Student: The target is a nucleotidyltransferase domain-containing protein from Cytophagaceae: MNKYGLDNDVLAEIAAIFEQYPPVSRVVLFGSRAMGTHRPGSDIDLAIEGDDLGLWDIVNLLDALEELDLLYSFDLLNRQNIAEPALIDHINRVGVPIYNRLPVTAS

The starting binder is a nanobody: EVQLVESGGGLVQAGESLRLSCAASGSILGTNPAGWYRQPPGKQREGVAAITKKGKTNYAESVKGRFAISKANAKNTVYLQMNSLRPEDTAVYYCKVADKGVDYWGQGTQVTVSS

Predicted starting complex, target first:
């Protein structure tokens, strides 16, 4: 169990969901778990980044995460749609990247 | 084979409410996400609201606070409660369920909101 209250196996399962969803490029953990102030029942708060993410993409990803049948509840936000300055500052200040899609480099 | 049947559409005045229903065959709503889309006159179909199999909801910004999606798994039915209707909400409303990588759509129900 790491300082976010999530062990590496849980984080790997979460990352695998996003890896299977190509429009997603990056996922950032925020909220109480990112700050270390969470309780055992705290949500896993995720901000997702990617191209052309819409309402159905969020619901498909949330549904896939719930299918993992973990003891956690998820809250997913599309980072591009976040307009509240306090939330943007929070994510920038305490956010923890938990998934980054490796670029297909032609270097 | 999945079948979806929408009902509850009609003509209402601005500010009034309607409740749409989508009856699905089988037990598909207990194991799959569902949602509502709409197609306004002369526009492309757009997402309105969606609900996960475990009941988490998401809404288009234009309907937040006015529309509420819900479901009754025992009745295999998903609902859209539409409050404070505006003329801009005039559209054909479609139910959608995703199952095993396939999207299933209802035939649509017309909602017309007069000023």
């Amino acid at each position: 169990m790491n300082k976010y209250g999530l062990d590496n196996d849980v984080l790997a399962e979460i990352a695998a969901i996003f890896e299977q969803y190509p429009p997603v490029s990056r996922v950032v953990l925020f909220g109480s778990r990112a700050m270390g102030t969470h309780r055992p029942g705290s949500d896993i708060d995720l901000a997702i980044e990617g191209d052309d993410l819409g309402l159905w993409d969020i619901v498909n990803l949330l549904d896939a995460l719930e299918e993992l049948d973990l003891l956690y509840s998820f809250d997913l936000l599309n980072r591009q749609n976040i307009a509240e300055p306090a939330l943007i500052d929070h994510i920038n200040r305490v956010g923890v990247p938990i998934y980054n899609r490796l670029p297909v480099t032609a270097s | 084979e999945v079948q979806l049947v929408e009902s509850g559409g009609g003509l209402v005045q601005a500010g009034e409410s309607l409740r749409l229903s989508c009856a699905a065959s089988g037990s598909i709503l207990g194991t799959n996400p569902a949602g509502w889309y709409r197609q306004p006159p002369g526009k492309q179909r757009e997402g309105v609201a969606a609900i996960t199999k475990k009941g988490k909801t998401n809404y288009a910004e234009s309907v937040k606070g006015r529309f509420a999606i819900s479901k009754a798994n025992a009745k295999n039915t998903v609902y859209l409660q539409m409050n404070s209707l505006r003329p801009e909400d005039t559209a054909v409303y479609y139910c959608k369920v995703a199952d095993k990588g396939v999207d299933y759509w209802g035939q649509g129900t017309q909602v017309t909101v007069s000023s």

How does it sit?

Tutor: Numbering each chain sequentially, it covers a helical stretch of the target, hydrophobic around Leu55, Trp56, Val59 and Leu62, and acidic at Asp63, Glu66, Glu67 and nearby Asp69. The binder's CDR2 spans both patches, with Lys53 and Lys54 forming salt bridges. Its CDR1 meets Asp63, while CDR3 and framework Tyr37 rest against Trp56. All structures and effects here come from prediction rather than measurement, and real binding may differ. Each step modifies the template, the best design so far.

Student: What does Ala98Gly do? This CDR3 alanine rests against the target's Trp56.

Tutor: It is predicted to be beneficial and enters the template. Glycine only grazes Trp56, the binder's Pro33 gains contact with Val59, and its Thr52 loses a hydrogen bond to Glu66. Removing the methyl may let the loop settle more comfortably.

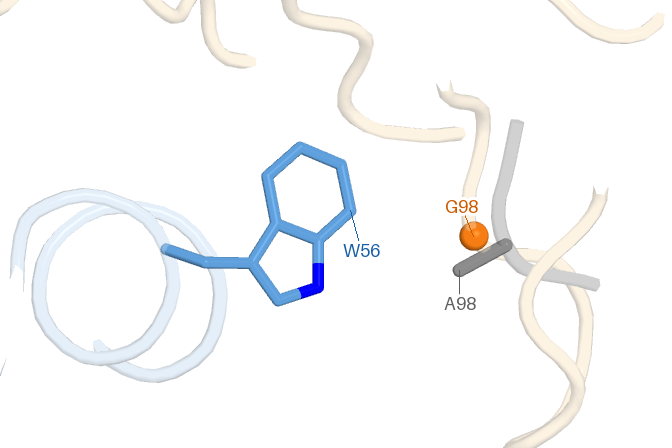
Ala98Gly beside the target's Trp56, with the old side chain gray, the new one orange and target residues blue. In every panel, a dashed line is a polar contact in that particular model; the text goes by what most predictions agree on, which may be fewer bonds.

Student: In CDR2, Thr52 lies against the target's Val59 and Leu62. What about Thr52Phe?

Tutor: Computed binding goes down sharply, and no reliable pose emerges. The ring is probably too large for this central position.

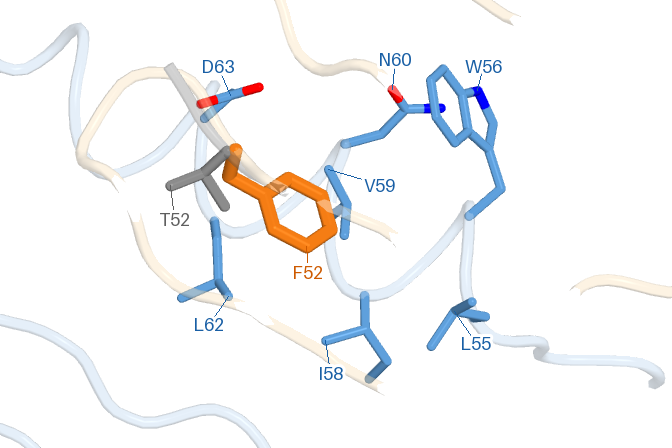
Thr52Phe laid onto the earlier pose, with target residues including Val59, Leu62 and Asp63.

Student: And Gly98Leu, where glycine hardly reaches the target's Trp56?

Tutor: That comes out behind in the prediction, without a dependable pose. Since glycine also beats alanine, the loop may lack room for a side chain.

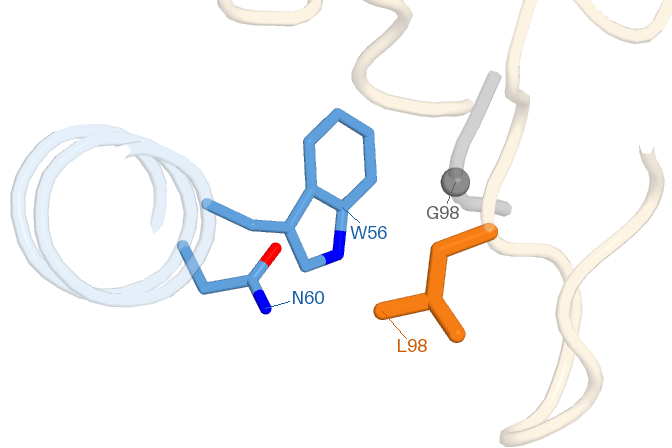
Gly98Leu near the target's Trp56 and Asn60.

Student: Asn58 in CDR2 touches the target's Leu55. How does Asn58Tyr fare?

Tutor: It is predicted to be neutral, so asparagine stays. Tyrosine covers Leu55, Ile58, Val59 and Leu62, and the binder's Lys56 gains a salt bridge to Asp75. However, its Lys53 loses packing and a backbone hydrogen bond with Asp63, perhaps cancelling those gains.

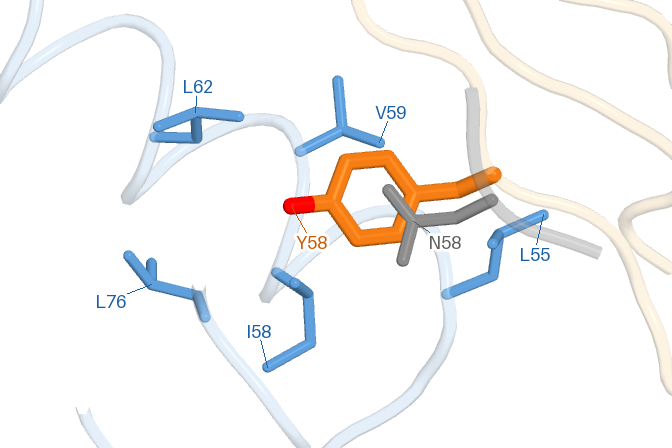
Asn58Tyr with the target's Leu55, Ile58, Val59, Leu62 and Leu76.

Student: Asp103 in CDR3 only brushes the target's Trp56. What happens with Asp103Lys?

Tutor: Computed binding goes down, and the pose becomes uncertain. So slight a contact doesn't explain the loss.

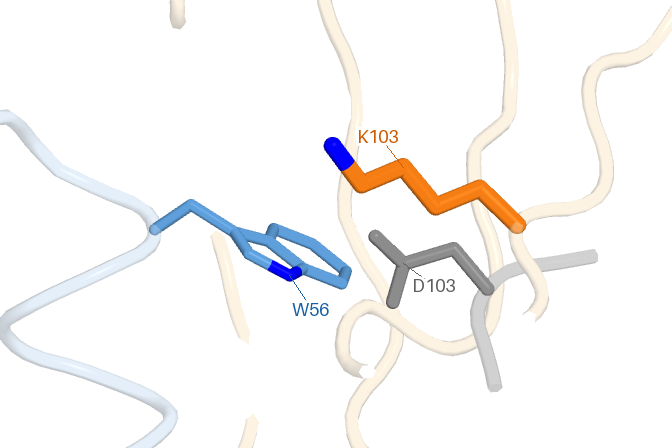
Asp103Lys near the target's Trp56.

Student: And Asp103Ala, at that same marginal contact?

Tutor: It is predicted to be deleterious, again with no clear pose. Removing the charge hurts, as reversing it does, so aspartate may help shape CDR3.

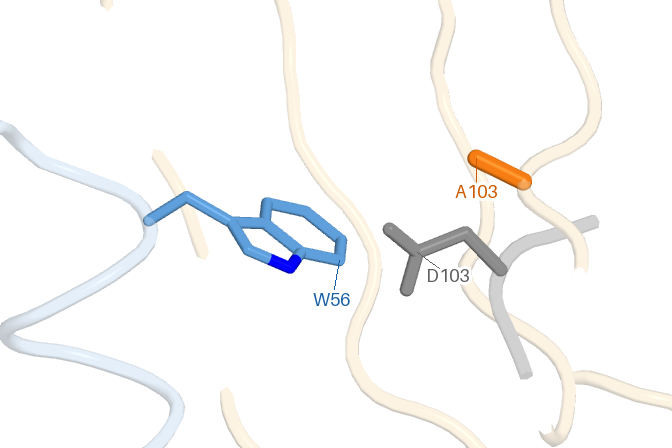
Asp103Ala near the target's Trp56.

Student: What about Ala34Val in CDR1, where alanine skims the target's Trp56?

Tutor: Computed binding holds level, and the template stands. Valine is just as peripheral. The binder's Thr52 regains its hydrogen bond to Glu66, while Pro33 loses contact with Trp56, possibly an even trade.

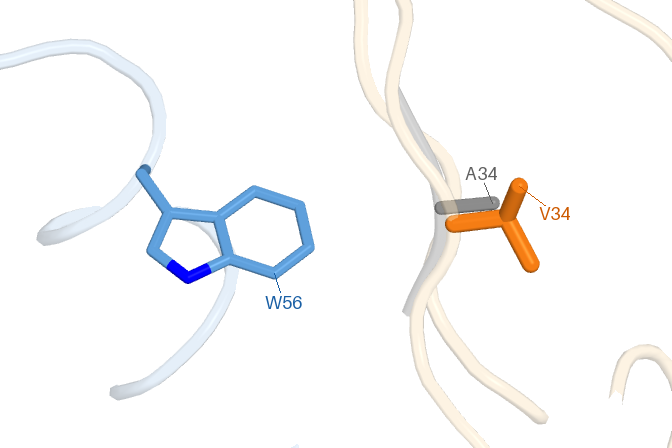
Ala34Val near the target's Trp56.

Student: Next door, Pro33 touches the target's Trp56, Val59 and Asp63. What does Pro33Lys do?

Tutor: It comes out ahead in the prediction and is kept. Lysine lies along Trp56, Val59 and Asn60, hydrogen-bonds to Asn60 and forms a salt bridge with Asp63, though the binder's Lys53 stops packing against Glu67. The longer reach probably helps.

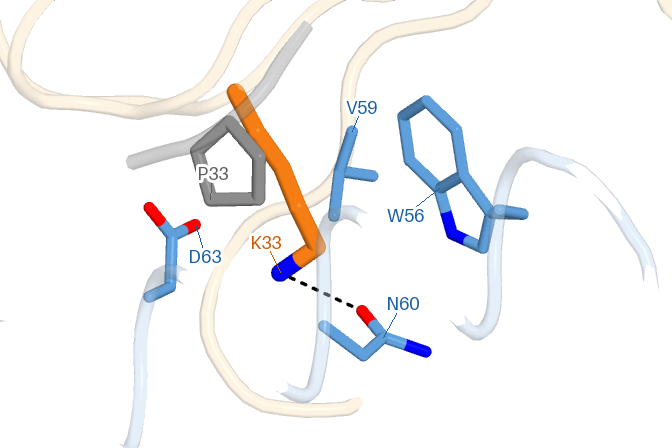
Pro33Lys with the target's Trp56, Val59, Asn60 and Asp63.

Student: How about Thr52Gln, replacing the threonine against the target's Val59 and Leu62?

Tutor: It is predicted to be strongly deleterious, with no trustworthy pose. Glutamine is polar like threonine but longer, which suggests that space is the constraint.

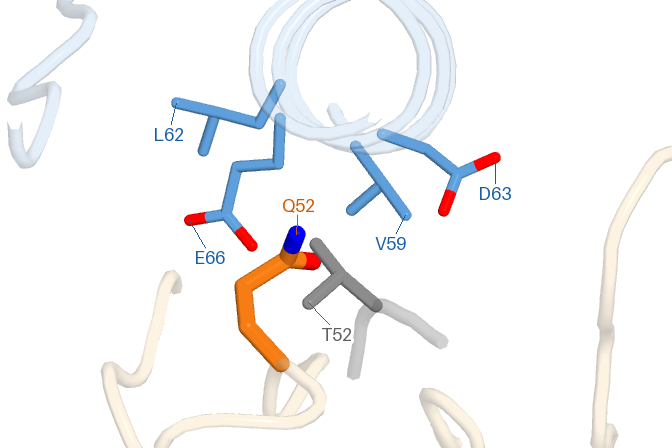
Thr52Gln with the target's Val59, Leu62, Asp63 and Glu66.

Student: Suppose Thr52Leu and Asp103Tyr come together, changing that same packing and the faint contact with the target's Trp56?

Tutor: The pair comes out far behind in the prediction and cannot be placed reliably. Other substitutions at each position hurt on their own, so either or both could be responsible.

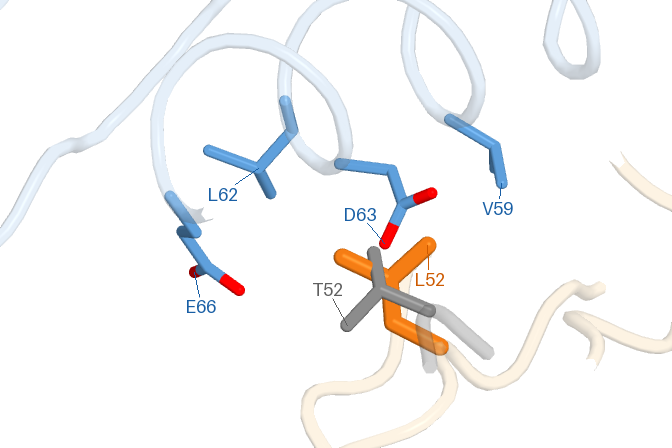
Thr52Leu with the target's Val59, Leu62, Asp63 and Glu66.

Student: Lys33 has its hydrogen bond to the target's Asn60 and its salt bridge to Asp63. What about Lys33Ile?

Tutor: Computed binding goes up, and isoleucine joins the template. It nestles against Trp56, Val59, Asn60 and Asp63. The binder's Lys53 gains a salt bridge to Asp63, and its Thr52 trades Val59 for Asp63 and hydrogen-bonds to Glu66. Position 33 therefore seems to need good packing more than charge.

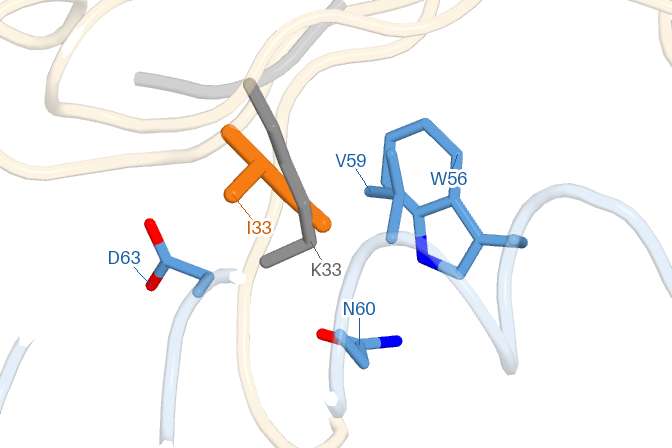
Lys33Ile with the target's Trp56, Val59, Asn60 and Asp63.

Student: Lys53 in CDR2 pairs with the target's Asp63 and Glu67, and its backbone hydrogen-bonds to Asp63. Does Lys53Arg change anything?

Tutor: The substitution is predicted to be neutral and isn't kept. Arginine preserves those interactions and adds packing on Glu67. Either positive side chain apparently serves.

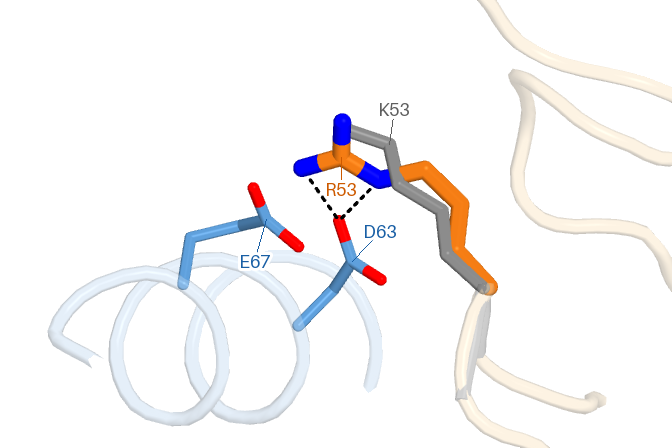
Lys53Arg with the target's Asp63 and Glu67.

Student: And Lys96Leu in CDR3, where lysine leans on the target's Trp56?

Tutor: Computed binding goes down, so lysine stays. Leucine still touches Trp56, the binder's Asp103 gains packing and a hydrogen bond there, and its Asn58 meets Leu55. These contacts leave the decline unexplained.

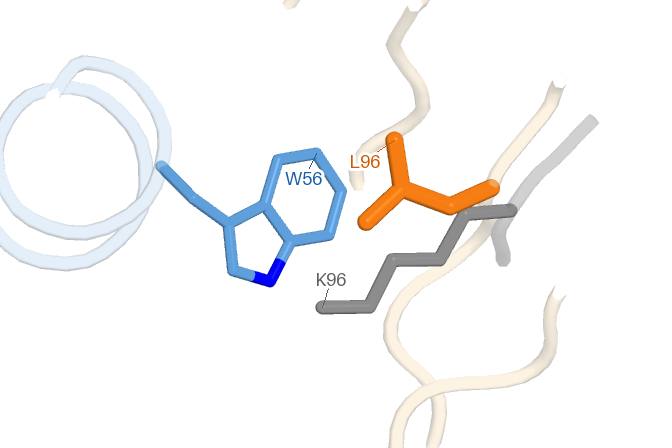
Lys96Leu against the target's Trp56.

Student: What about Lys54Arg with Asn58Leu, both in CDR2? Lys54 touches the target's Glu66, hydrogen-bonds to its backbone and pairs with Asp69. Asn58 now only grazes Leu55, Ile58 and Val59.

Tutor: Together they are predicted to be beneficial, and both are carried forward. Arginine keeps lysine's interactions, and leucine settles onto the target's Ile58, Val59 and Leu62, while the binder's Lys56 loses contact with Glu66. Better hydrophobic coverage is a plausible reason, but tyrosine's coverage brought no net gain, and neither substitution is tested alone.

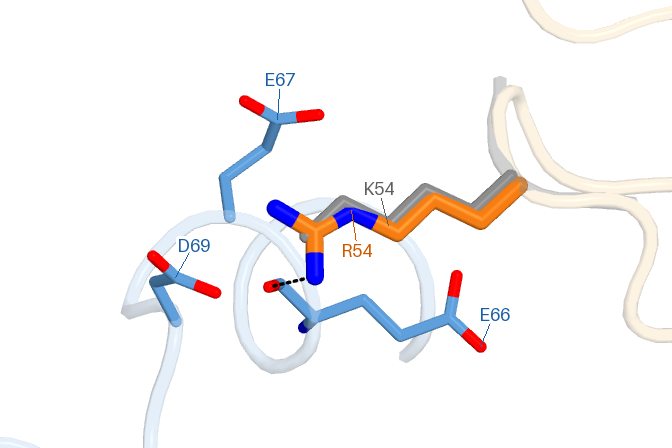
Lys54Arg with the target's Glu66, Glu67 and Asp69.

Student: How does Gly98Asn fare, given glycine's minimal contact with the target's Trp56?

Tutor: It comes out behind in the prediction. Asparagine hardly reaches Trp56 either. With alanine and leucine also trailing, the loop may need glycine's compactness or flexibility.

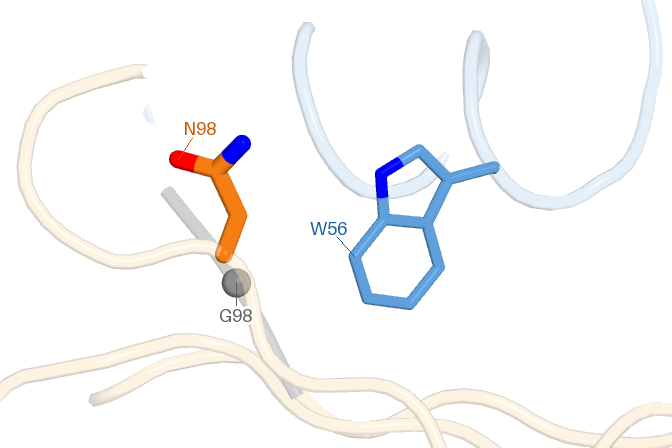
Gly98Asn near the target's Trp56.

Student: Lys96 still rests on the target's Trp56. What does Lys96Leu do on this template?

Tutor: Here it is predicted to be neutral, and lysine remains. Leucine keeps the contact, and the binder's Asp103 again packs and hydrogen-bonds there. Its Tyr37 also gains a hydrogen bond to the Trp56 backbone, which might offset the earlier cost.

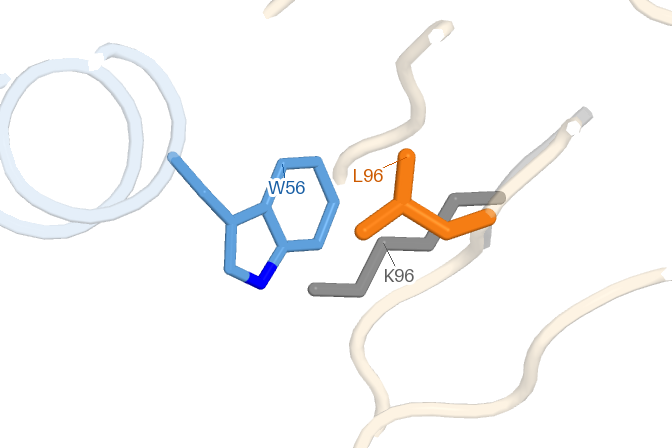
Lys96Leu against the target's Trp56.

Student: And Arg54Tyr with Tyr59Leu in CDR2? Arg54 holds the target's Glu66 and Asp69, while Tyr59 skims Leu55.

Tutor: Computed binding goes down, and the pair is dropped. Tyr54 touches Glu66 and hydrogen-bonds to Glu67, but the Asp69 salt bridge and the bond to Glu66's backbone disappear. The binder's Leu59 stays peripheral, and its Leu58 gains contact with Leu55. Losing a positive charge beside acids may be the cost, though the two substitutions can't be separated.

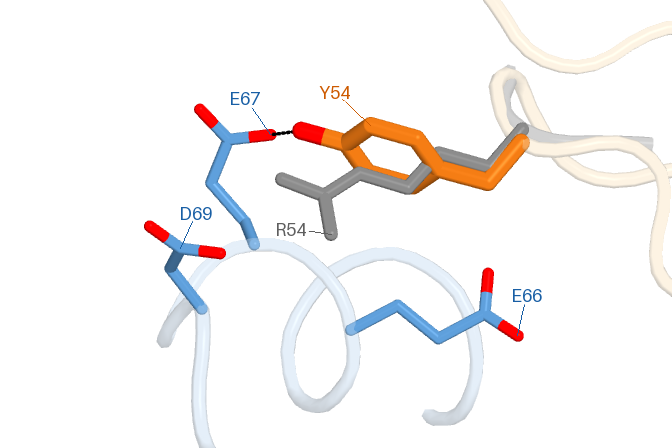
Arg54Tyr with the target's Glu66, Glu67 and Asp69.

Student: Lys53 now engages just the target's Asp63. What about Lys53Arg here?

Tutor: Computed binding is essentially unchanged, so lysine stays. Arginine keeps Asp63 and adds packing and a salt bridge with Glu67. The binder's Arg54 also pairs with Glu67, and its Asp103 hydrogen-bonds to Trp56. Extra salt bridges may add little on an exposed surface.

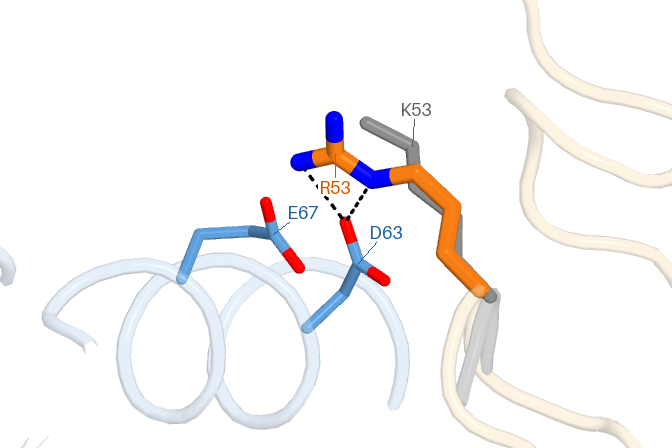
Lys53Arg with the target's Asp63 and Glu67.

Student: Which design is best overall?

Tutor: The one carrying Pro33Ile, Lys54Arg, Asn58Leu and Ala98Gly: EVQLVESGGGLVQAGESLRLSCAASGSILGTNIAGWYRQPPGKQREGVAAITKRGKTLYAESVKGRFAISKANAKNTVYLQMNSLRPEDTAVYYCKVGDKGVDYWGQGTQVTVSS

It comes out far ahead of the start in the prediction, although confidence in the interface is only moderate.

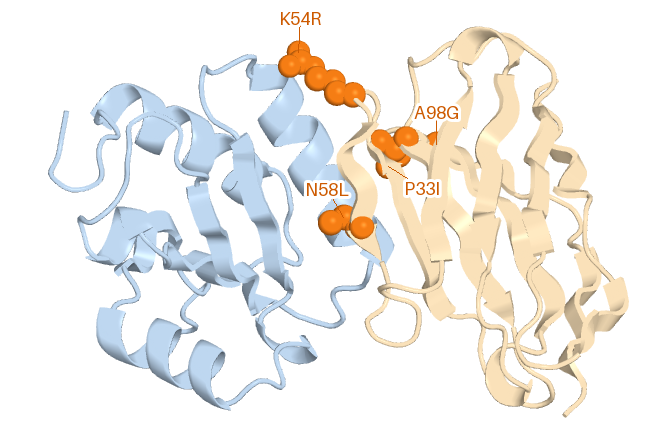
The final complex, with the target pale blue, the binder pale orange and side chains that differ from the start as orange spheres.

Student: So what does this target want from a binder?

Tutor: The predictions favor hydrophobic cover for its nonpolar patch: the binder's Ile33, Tyr37 and the long chain of Lys96 around Trp56, with Ala50 and probably Leu58 over Val59 and its neighbors. They favor positive side chains facing the acids, with lysine or arginine at binder position 53 for Asp63 and arginine, or perhaps lysine, at 54 for Asp69. The binder's Lys56 adds a hydrogen bond to the backbone of the target's Phe74.

They also favor keeping the binder's small Thr52, its Gly98 and its Asp103. Avoid larger residues at 52, side chains at 98, and removing or reversing the charge at 103. The binder's Asp99 remains near the target's like-charged Asp63, a possible weakness that no step tests.